# Fitting a nanobody to the loops of PaaZ

A histidine sits next to a proline in a surface loop of the bifunctional protein PaaZ from Eubacteriales, offering a binder both a ring to lean on and a hydrogen-bond partner. Here we follow mutations in a nanobody designed against this site. All structures, and all verdicts on whether binding rises, falls or holds, are computed rather than measured.

Target sequence: MVKSASRTITEADIVNFSALTWDHNPLHTNEEFAKTTPHGERIAHGALTFAYSVGLMNMLRRGEGTVIAYAGINVKYTAPVHPGDTIHCVCTVTDKKETKKADRGLIFQKVDVVNQNGVTVVEEECTLMVRRMPAQ

Starting nanobody: EVQLVESGGGLVQPGGSLRLSCAASGFTFDDYAMSWVRQAPGKGLEWVSYIEPGSSRINYADSVKGRFTISRDNSKNTLYLQMNSLRAEDTASYYCARFDVGLDDYDVWGQGTLVTVSS

Predicted complex (target, then binder):
Amino acid sequence: MVKSASRTITEADIVNFSALTWDHNPLHTNEEFAKTTPHGERIAHGALTFAYSVGLMNMLRRGEGTVIAYAGINVKYTAPVHPGDTIHCVCTVTDKKETKKADRGLIFQKVDVVNQNGVTVVEEECTLMVRRMPAQ
Amino acid sequence: EVQLVESGGGLVQPGGSLRLSCAASGFTFDDYAMSWVRQAPGKGLEWVSYIEPGSSRINYADSVKGRFTISRDNSKNTLYLQMNSLRAEDTASYYCARFDVGLDDYDVWGQGTLVTVSS
């Protein structure tokens, strides 16, 4: 089990993600609307939090091999993320498999994205294809 | 199956108290924000109260602030609404609902429990 660095999600992150992705749902973009919702303010896109977790995980990786690709990811969004929340990832390797090519393998990981209160905001099941070092 | 089941509704006099429960099953209750929403006879839905996991954020509609208290017991997978100083205008069917961040909306609802405030 390994933990990533932490990152605070800001209003600017939410604004920029909305502009980048064209996801302009009023829950993320319209504060007067968001004030009338149970959340009481804008919340981050679930997808923003997932995207930021990829960056945090990339910073964490220790070089057992170069990641070639995400072969697959299952993502479940659970609790809302508010402006000012700080997130980090908790990663557990759950399996490793050989491929037909000796220069690469598969790593299976469970990743929980967790806020400052210990609440899981995203659950991920990741399959990574990684490059192997040749035997010397 | 994901399910929410409300209970605890009934007939109560003005000024009285009542406690609603919502039993959750089929999902990791601890991880989800939850709300109570009510519908008075012949009216639309009115949001009442909201609670995030870990009870880190709690909000109330202005109409119930100071009188109603939302809480959760994650060990029992149960959401609660304590209703005090009940008024006739609190008469409604009360629903619990789970917020889905991926949908940006409430995706699972109970069938409701009727609260009638009347002399």
């Amino acid at each position: 089990m390994v933990k990533s660095a932490s990152r605070t999600i800001t209003e600017a992150d939410i604004v920029n993600f909305s502009a980048l992705t064209w996801d302009h749902n009023p829950l993320h973009t319209n504060e007067e609307f968001a004030k009338t919702t149970p959340h009481g303010e804008r919340i981050a896109h679930g997808a923003l939090t997932f995207a930021y977790s990829v960056g945090l995980m990339n910073m964490l990786r220790r070089g057992e091999g170069t990641v070639i690709a995400y072969a697959g990811i299952n993502v479940k969004y659970t609790a809302p993320v508010h402006p000012g929340d700080t997130i980090h990832c908790v990663c557990t390797v759950t399996d490793k498999k050989e491929t037909k090519k000796a220069d690469r393998g598969l790593i299976f990981q469970k990743v929980d994205v967790v806020n400052q209160n210990g609440v899981t905001v995203v659950e991920e099941e990741c399959t990574l294809m990684v490059r192997r070092m040749p035997a010397q | 199956e994901v399910q929410l089941v409300e209970s605890g509704g009934g007939l109560v006099q003005p000024g009285g108290s009542l406690r609603l429960s919502c039993a959750a099953s089929g999902f990791t209750f601890d991880d989800y924000a939850m709300s109570w929403v009510r519908q008075a006879p012949g009216k639309g839905l009115e949001w009442v109260s909201y609670i995030e996991p870990g009870s880190s954020r709690i909000n109330y509609a202005d109409s119930v602030k100071g009188r109603f208290t939302i809480s959760r017991d994650n060990s029992k997978n149960t959401l609660y609404l304590q209703m005090n100083s009940l008024r006739a205008e609190d008469t409604a069917s009360y629903y619990c609902a789970r917020f889905d961040v991926g949908l940006d909306d409430y995706d699972v609802w109970g069938q409701g429990t009727l609260v009638t405030v009347s002399s």

Numbering runs sequentially along each chain, not by an antibody scheme, and mutations are always in the nanobody. The histidine is target H39, contacted by two of the nanobody's three binding loops, CDR2 and CDR3, while CDR1 lies along target T78 to P80. Each variant is built on and compared with the baseline, the best design so far.

## 1. Y32->K, R57->Y, F99->H, D104->N

In the starting nanobody, Y32 touches target T78, while R57 lies against target H82 and forms a salt bridge with target D85. F99 nestles among target H39, I43 and P80, and D104 touches target L27 and hydrogen-bonds to target H28.

Predicted affinity decreases sharply, and no reliable bound arrangement emerges. With contacts altered in all three loops, no single mutation can be blamed.

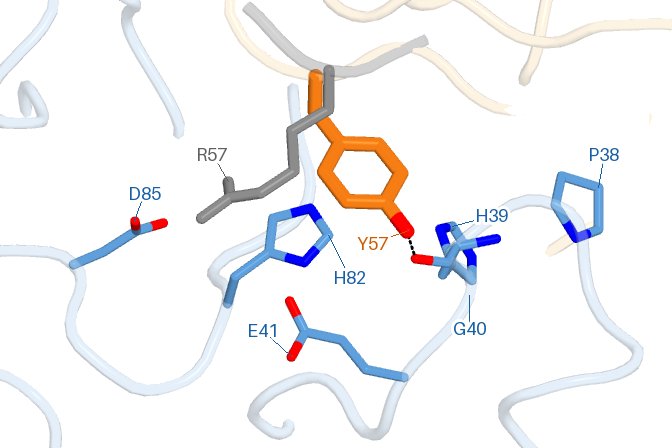
R57->Y near target H39, H82 and D85, with the old side chain gray, the new one orange and target residues blue. Here and below, any dashes link polar atoms that lie close in one sampled model; the text counts only contacts that most of the models share.

## 2. S56->V, F99->W

S56 in CDR2 only grazes target N117, whereas F99 in CDR3 meets target H39, I43 and P80. The pair is predicted to be strongly deleterious. No convincing complex forms, perhaps because tryptophan is too bulky here, although its effect is not isolated.

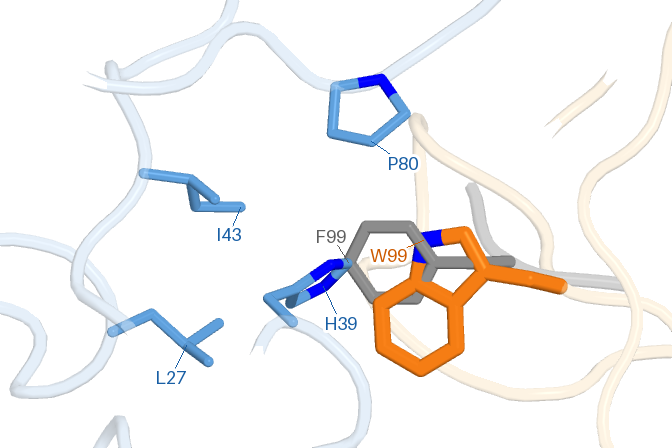
F99->W among target L27, H39, I43 and P80.

## 3. R57->S, F99->Y, D104->N, Y106->W

This variant replaces R57, the partner of target D85, and three CDR3 residues: F99 beside target H39, D104 beside target H28, and Y106 against target P38. It is expected to hurt badly. The nanobody cannot be placed with confidence, leaving the cause unresolved.

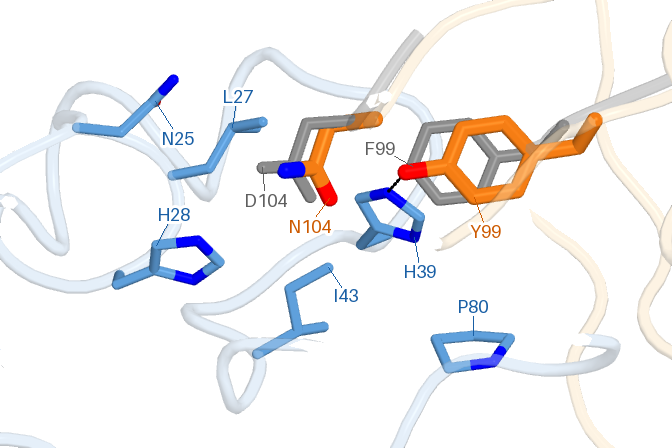
F99->Y and D104->N near target L27, H28, H39 and I43.

## 4. E52->H, D104->P

Both acidic residues hydrogen-bond to histidines, E52 in CDR2 to target H82 and D104 to target H28. Replacing them is predicted to diminish binding greatly, with no dependable pose. Proline's side chain cannot hydrogen-bond and histidine lacks glutamate's negative charge, so two polar anchors may be lost together.

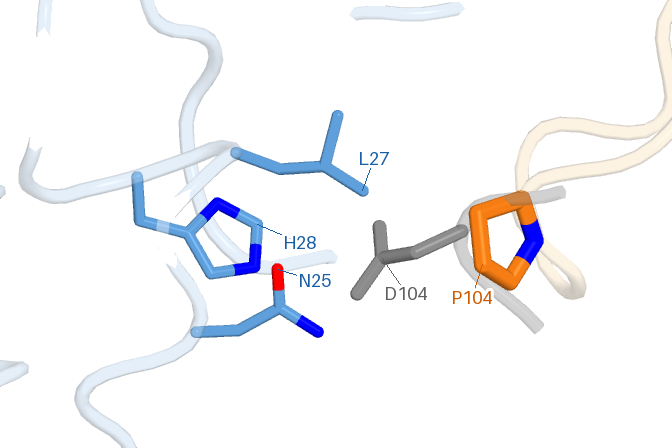
D104->P beside target N25, L27 and H28.

## 5. A33->V, S55->G, F99->V, L103->F

A33 in CDR1 and F99 both rest on target P80, while S55 and L103 have no lasting target contact. A large decrease in predicted affinity follows, and the docking is uncertain. Valine may be too short to replace an aromatic ring against target H39, but the other mutations could contribute.

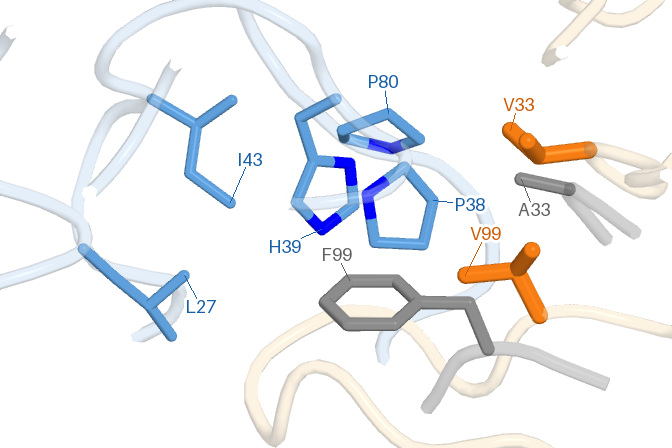
F99->V and A33->V near target H39, I43 and P80.

## 6. S56->T, L103->S

S56 brushes target N117, and L103 in CDR3 has no regular partner. Predicted affinity increases, and both mutations enter the baseline.

T56 now rests against target N117, plausibly because threonine adds a methyl group while keeping the hydroxyl. S103 still makes no stable contact, though removing an unused hydrophobic side chain could also matter.

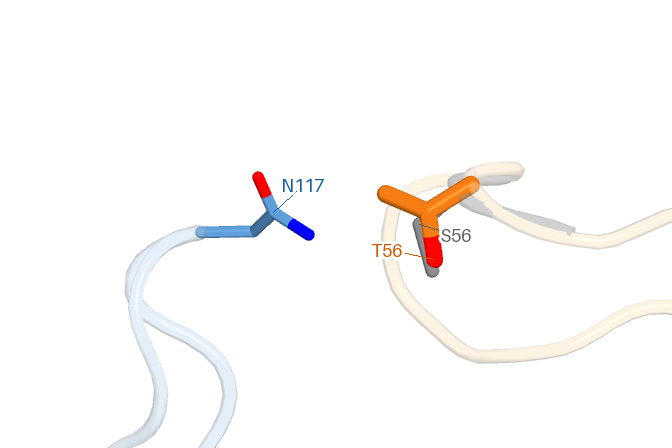
S56->T beside target N117.

## 7. D31->E, Y50->L

D31 in CDR1 touches target T78, shares a backbone hydrogen bond with target A79, and lies near the like-charged target E123. Y50 in CDR2 covers target P38 and H39, hydrogen-bonding to the latter.

The variant is predicted to be very harmful and yields no trustworthy complex. Leucine may poorly replace a flat aromatic face against those two rings, and the longer glutamate could worsen charge repulsion.

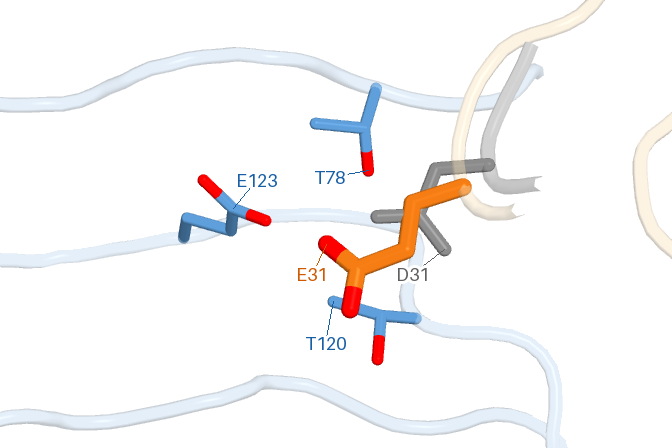
D31->E near target T78, T120 and E123.

## 8. F29->V, A33->P, F99->Y, D104->Y

F29 in CDR1 has no persistent contact, and A33 touches target P80. F99 meets target H39, I43 and P80, while D104 engages target L27 and H28. Together these mutations are predicted to boost binding, and all four are carried forward.

Y99 lies against target H39 and gains a hydrogen bond to it. Y104 keeps the bond to target H28 while spreading across target L27, H28 and I43. Tyrosine's ring and hydroxyl probably suit this mix of greasy side chains and histidines. F99->Y also appears in variant 3, so its company evidently matters.

Elsewhere, V29 remains unengaged, P33 skims target T78 to P80, and E52 gains contact with target P80. Nanobody D31 and Y32 leave target T78, and D31 is no longer near target E123.

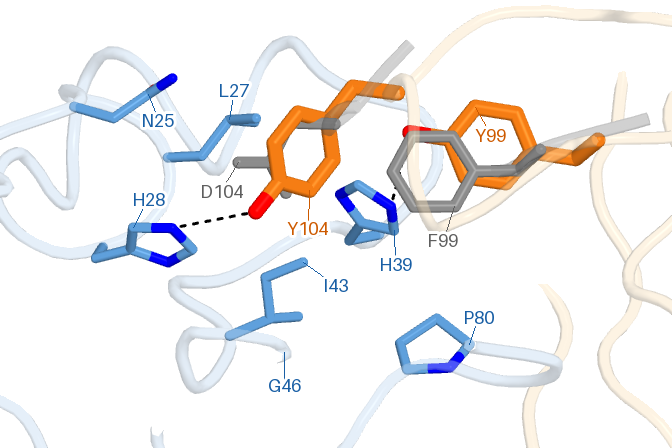
D104->Y and F99->Y with target L27, H28, H39 and I43.

## 9. Y50->M, Y99->Q

Both tyrosines press against target H39, with Y99 hydrogen-bonding to it and Y50 also covering target P38. Predicted affinity decreases steeply.

M50 keeps only target P38, and Q99 keeps only the hydrogen bond, although P33 settles onto target P80. This suggests that a hydrogen bond to target H39 is not enough without aromatic packing around it.

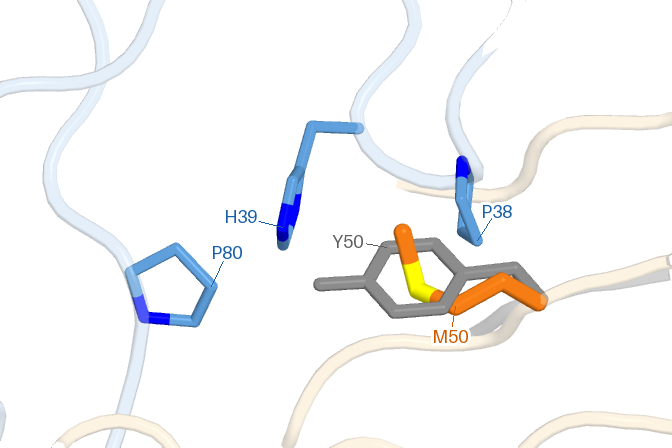
Y50->M near target P38, H39 and P80.

## 10. P33->L, Y104->S

P33 lightly touches target T78 to P80, and Y104 spans target L27, H28 and I43. These mutations are expected to hurt severely, and no clear binding mode remains. Serine probably cannot cover tyrosine's patch, while leucine may crowd CDR1.

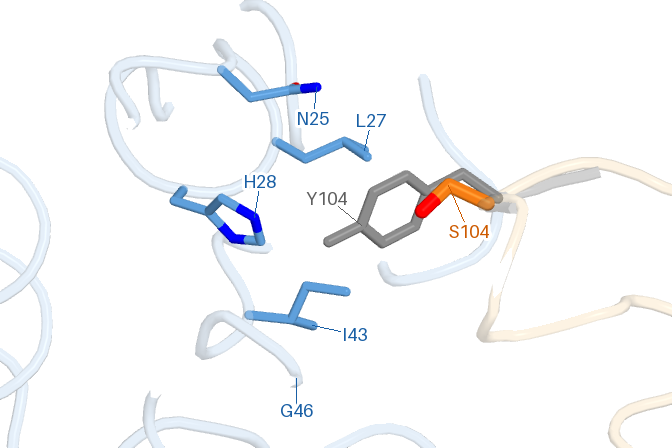
Y104->S beside target L27, H28 and I43.

## 11. P53->I, G54->S

In CDR2, P53 sits on target A79 and V119, while G54 has no consistent partner. The pair is predicted to be harmful, though less so than the earlier losses.

I53 keeps both contacts and S54 grazes target V119, but Y50 loses its packing on target H39. Proline's rigidity may help hold CDR2 in position.

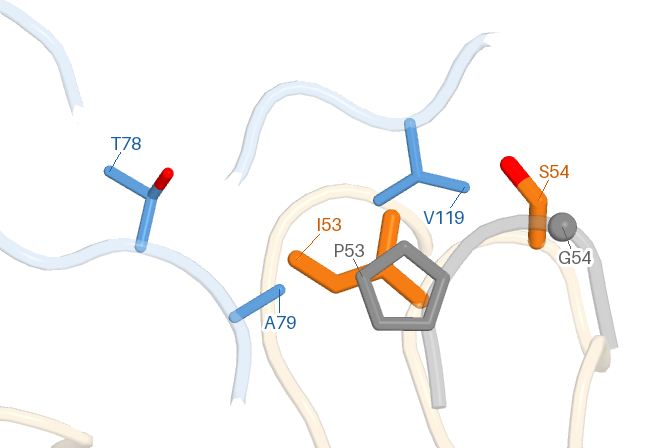
P53->I and G54->S near target T78, A79 and V119.

## 12. Y32->H, Y50->E, P53->V, T56->S

In this baseline, Y32 hydrogen-bonds to target K76. Y50 covers target P38 and H39, P53 meets target A79 and V119, and T56 touches target N117.

The combination is predicted to diminish binding markedly. Without a credible pose the reason is uncertain, but losing the ring of Y50 echoes variants 7 and 9.

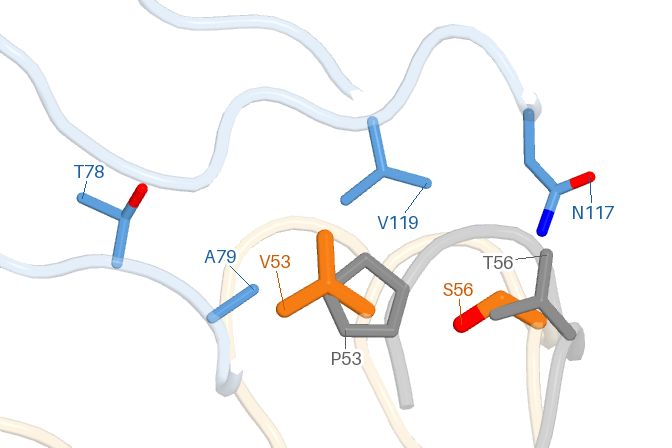
P53->V and T56->S near target A79, N117 and V119.

## 13. Y32->G, R57->L, V101->L, Y104->P

Y32 bonds to target K76, and R57 engages target H82 and D85. In CDR3, V101 lies on target Y77, A79 and P80, and Y104 on target L27, H28 and I43. The result is predicted to be highly deleterious.

L101 adds target T78, but G32, L57 and P104 make only glancing contacts. The hydrogen bond to target H39 passes from Y99 to Y50. Losses across three loops likely outweigh the gains.

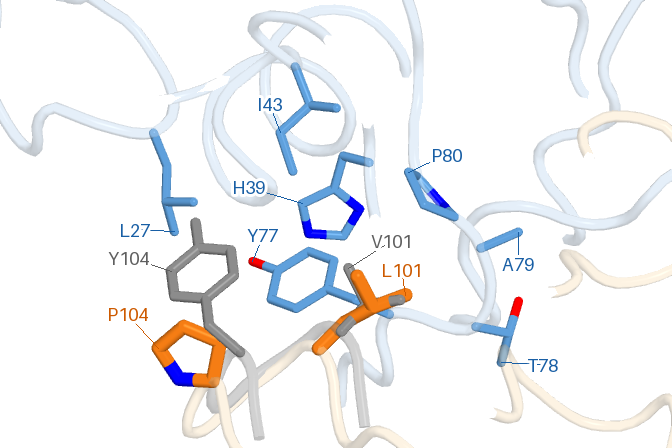
V101->L and Y104->P with target L27, I43, Y77 and P80.

## 14. Y32->E, G54->L

Y32 hydrogen-bonds to target K76, while G54 makes no sustained contact. This variant is predicted to be beneficial and becomes the baseline.

L54 now leans on target V119, a natural hydrophobic pairing, whereas E32 has no steady partner, not even target K76. Leucine is the likelier contributor, though neither mutation is tested alone.

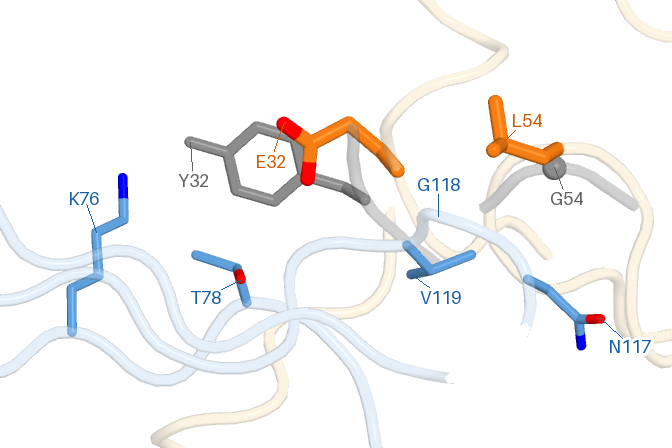
G54->L and Y32->E near target K76, T78 and V119.

## 15. Y50->S, V101->F

Y50 covers target P38 and H39, and V101 runs along target Y77 to P80. Predicted affinity decreases greatly, so the baseline stands.

S50 loses target H39 but touches target P38 and hydrogen-bonds to its backbone. F101 adds target H39, framework W47 reaches target T36 and T37, and R57 hydrogen-bonds to target H82. These added contacts do not explain the loss; the missing ring of Y50 is again a suspect.

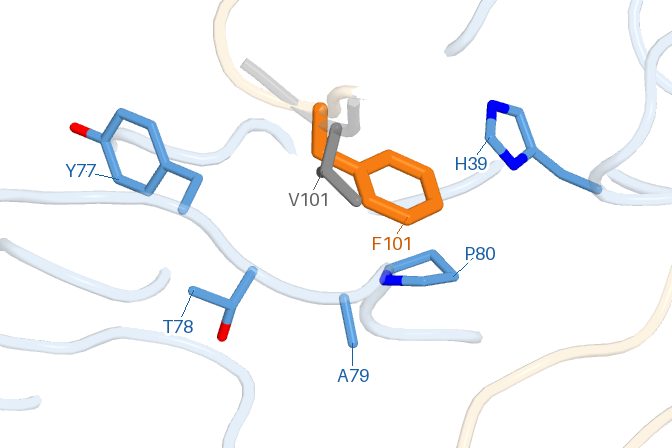
V101->F with target H39 and Y77 to P80.

## What this target wants

The best design is variant 14: EVQLVESGGGLVQPGGSLRLSCAASGFTVDDEPMSWVRQAPGKGLEWVSYIEPLSTRINYADSVKGRFTISRDNSKNTLYLQMNSLRAEDTASYYCARYDVGSYDYDVWGQGTLVTVSS

It carries F29->V, Y32->E, A33->P, G54->L, S56->T, F99->Y, L103->S and D104->Y. Its predicted binding is far better than the starting nanobody's, with moderate confidence in the interface.

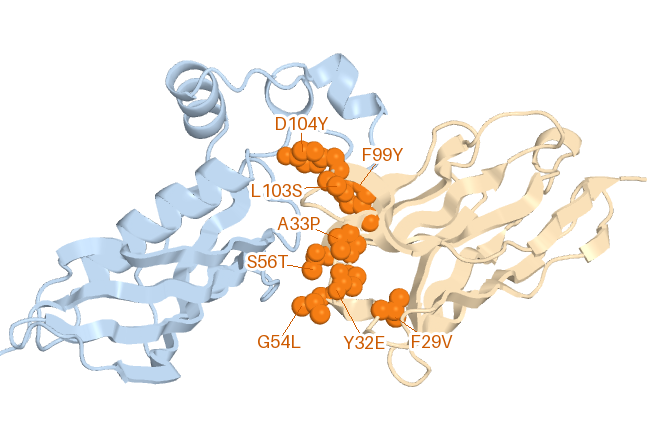
The final complex, with the target pale blue, the nanobody pale orange and side chains that differ from the start as orange spheres.

The predictions favor aromatic rings around target H39, supplied by nanobody Y50 and the hydrogen-bonding Y99. Nearby, W47 rests on target P38, and N59 bonds to that loop's backbone. They also favor a large ring at nanobody position 104, although Y104 retains only target L27 in the final model.

Nonpolar side chains suit the neighbouring surface, with V101 along target Y77 to P80, and P53 and L54 on target V119. T56 meets target N117 and V119, while the charged E52 and R57 flank target H82, E52 supplying a hydrogen bond.

The predictions disfavor removing the rings at nanobody positions 50, 99 and 104, or replacing its E52, P53 or R57. Because every variant combines mutations, these are patterns rather than isolated effects.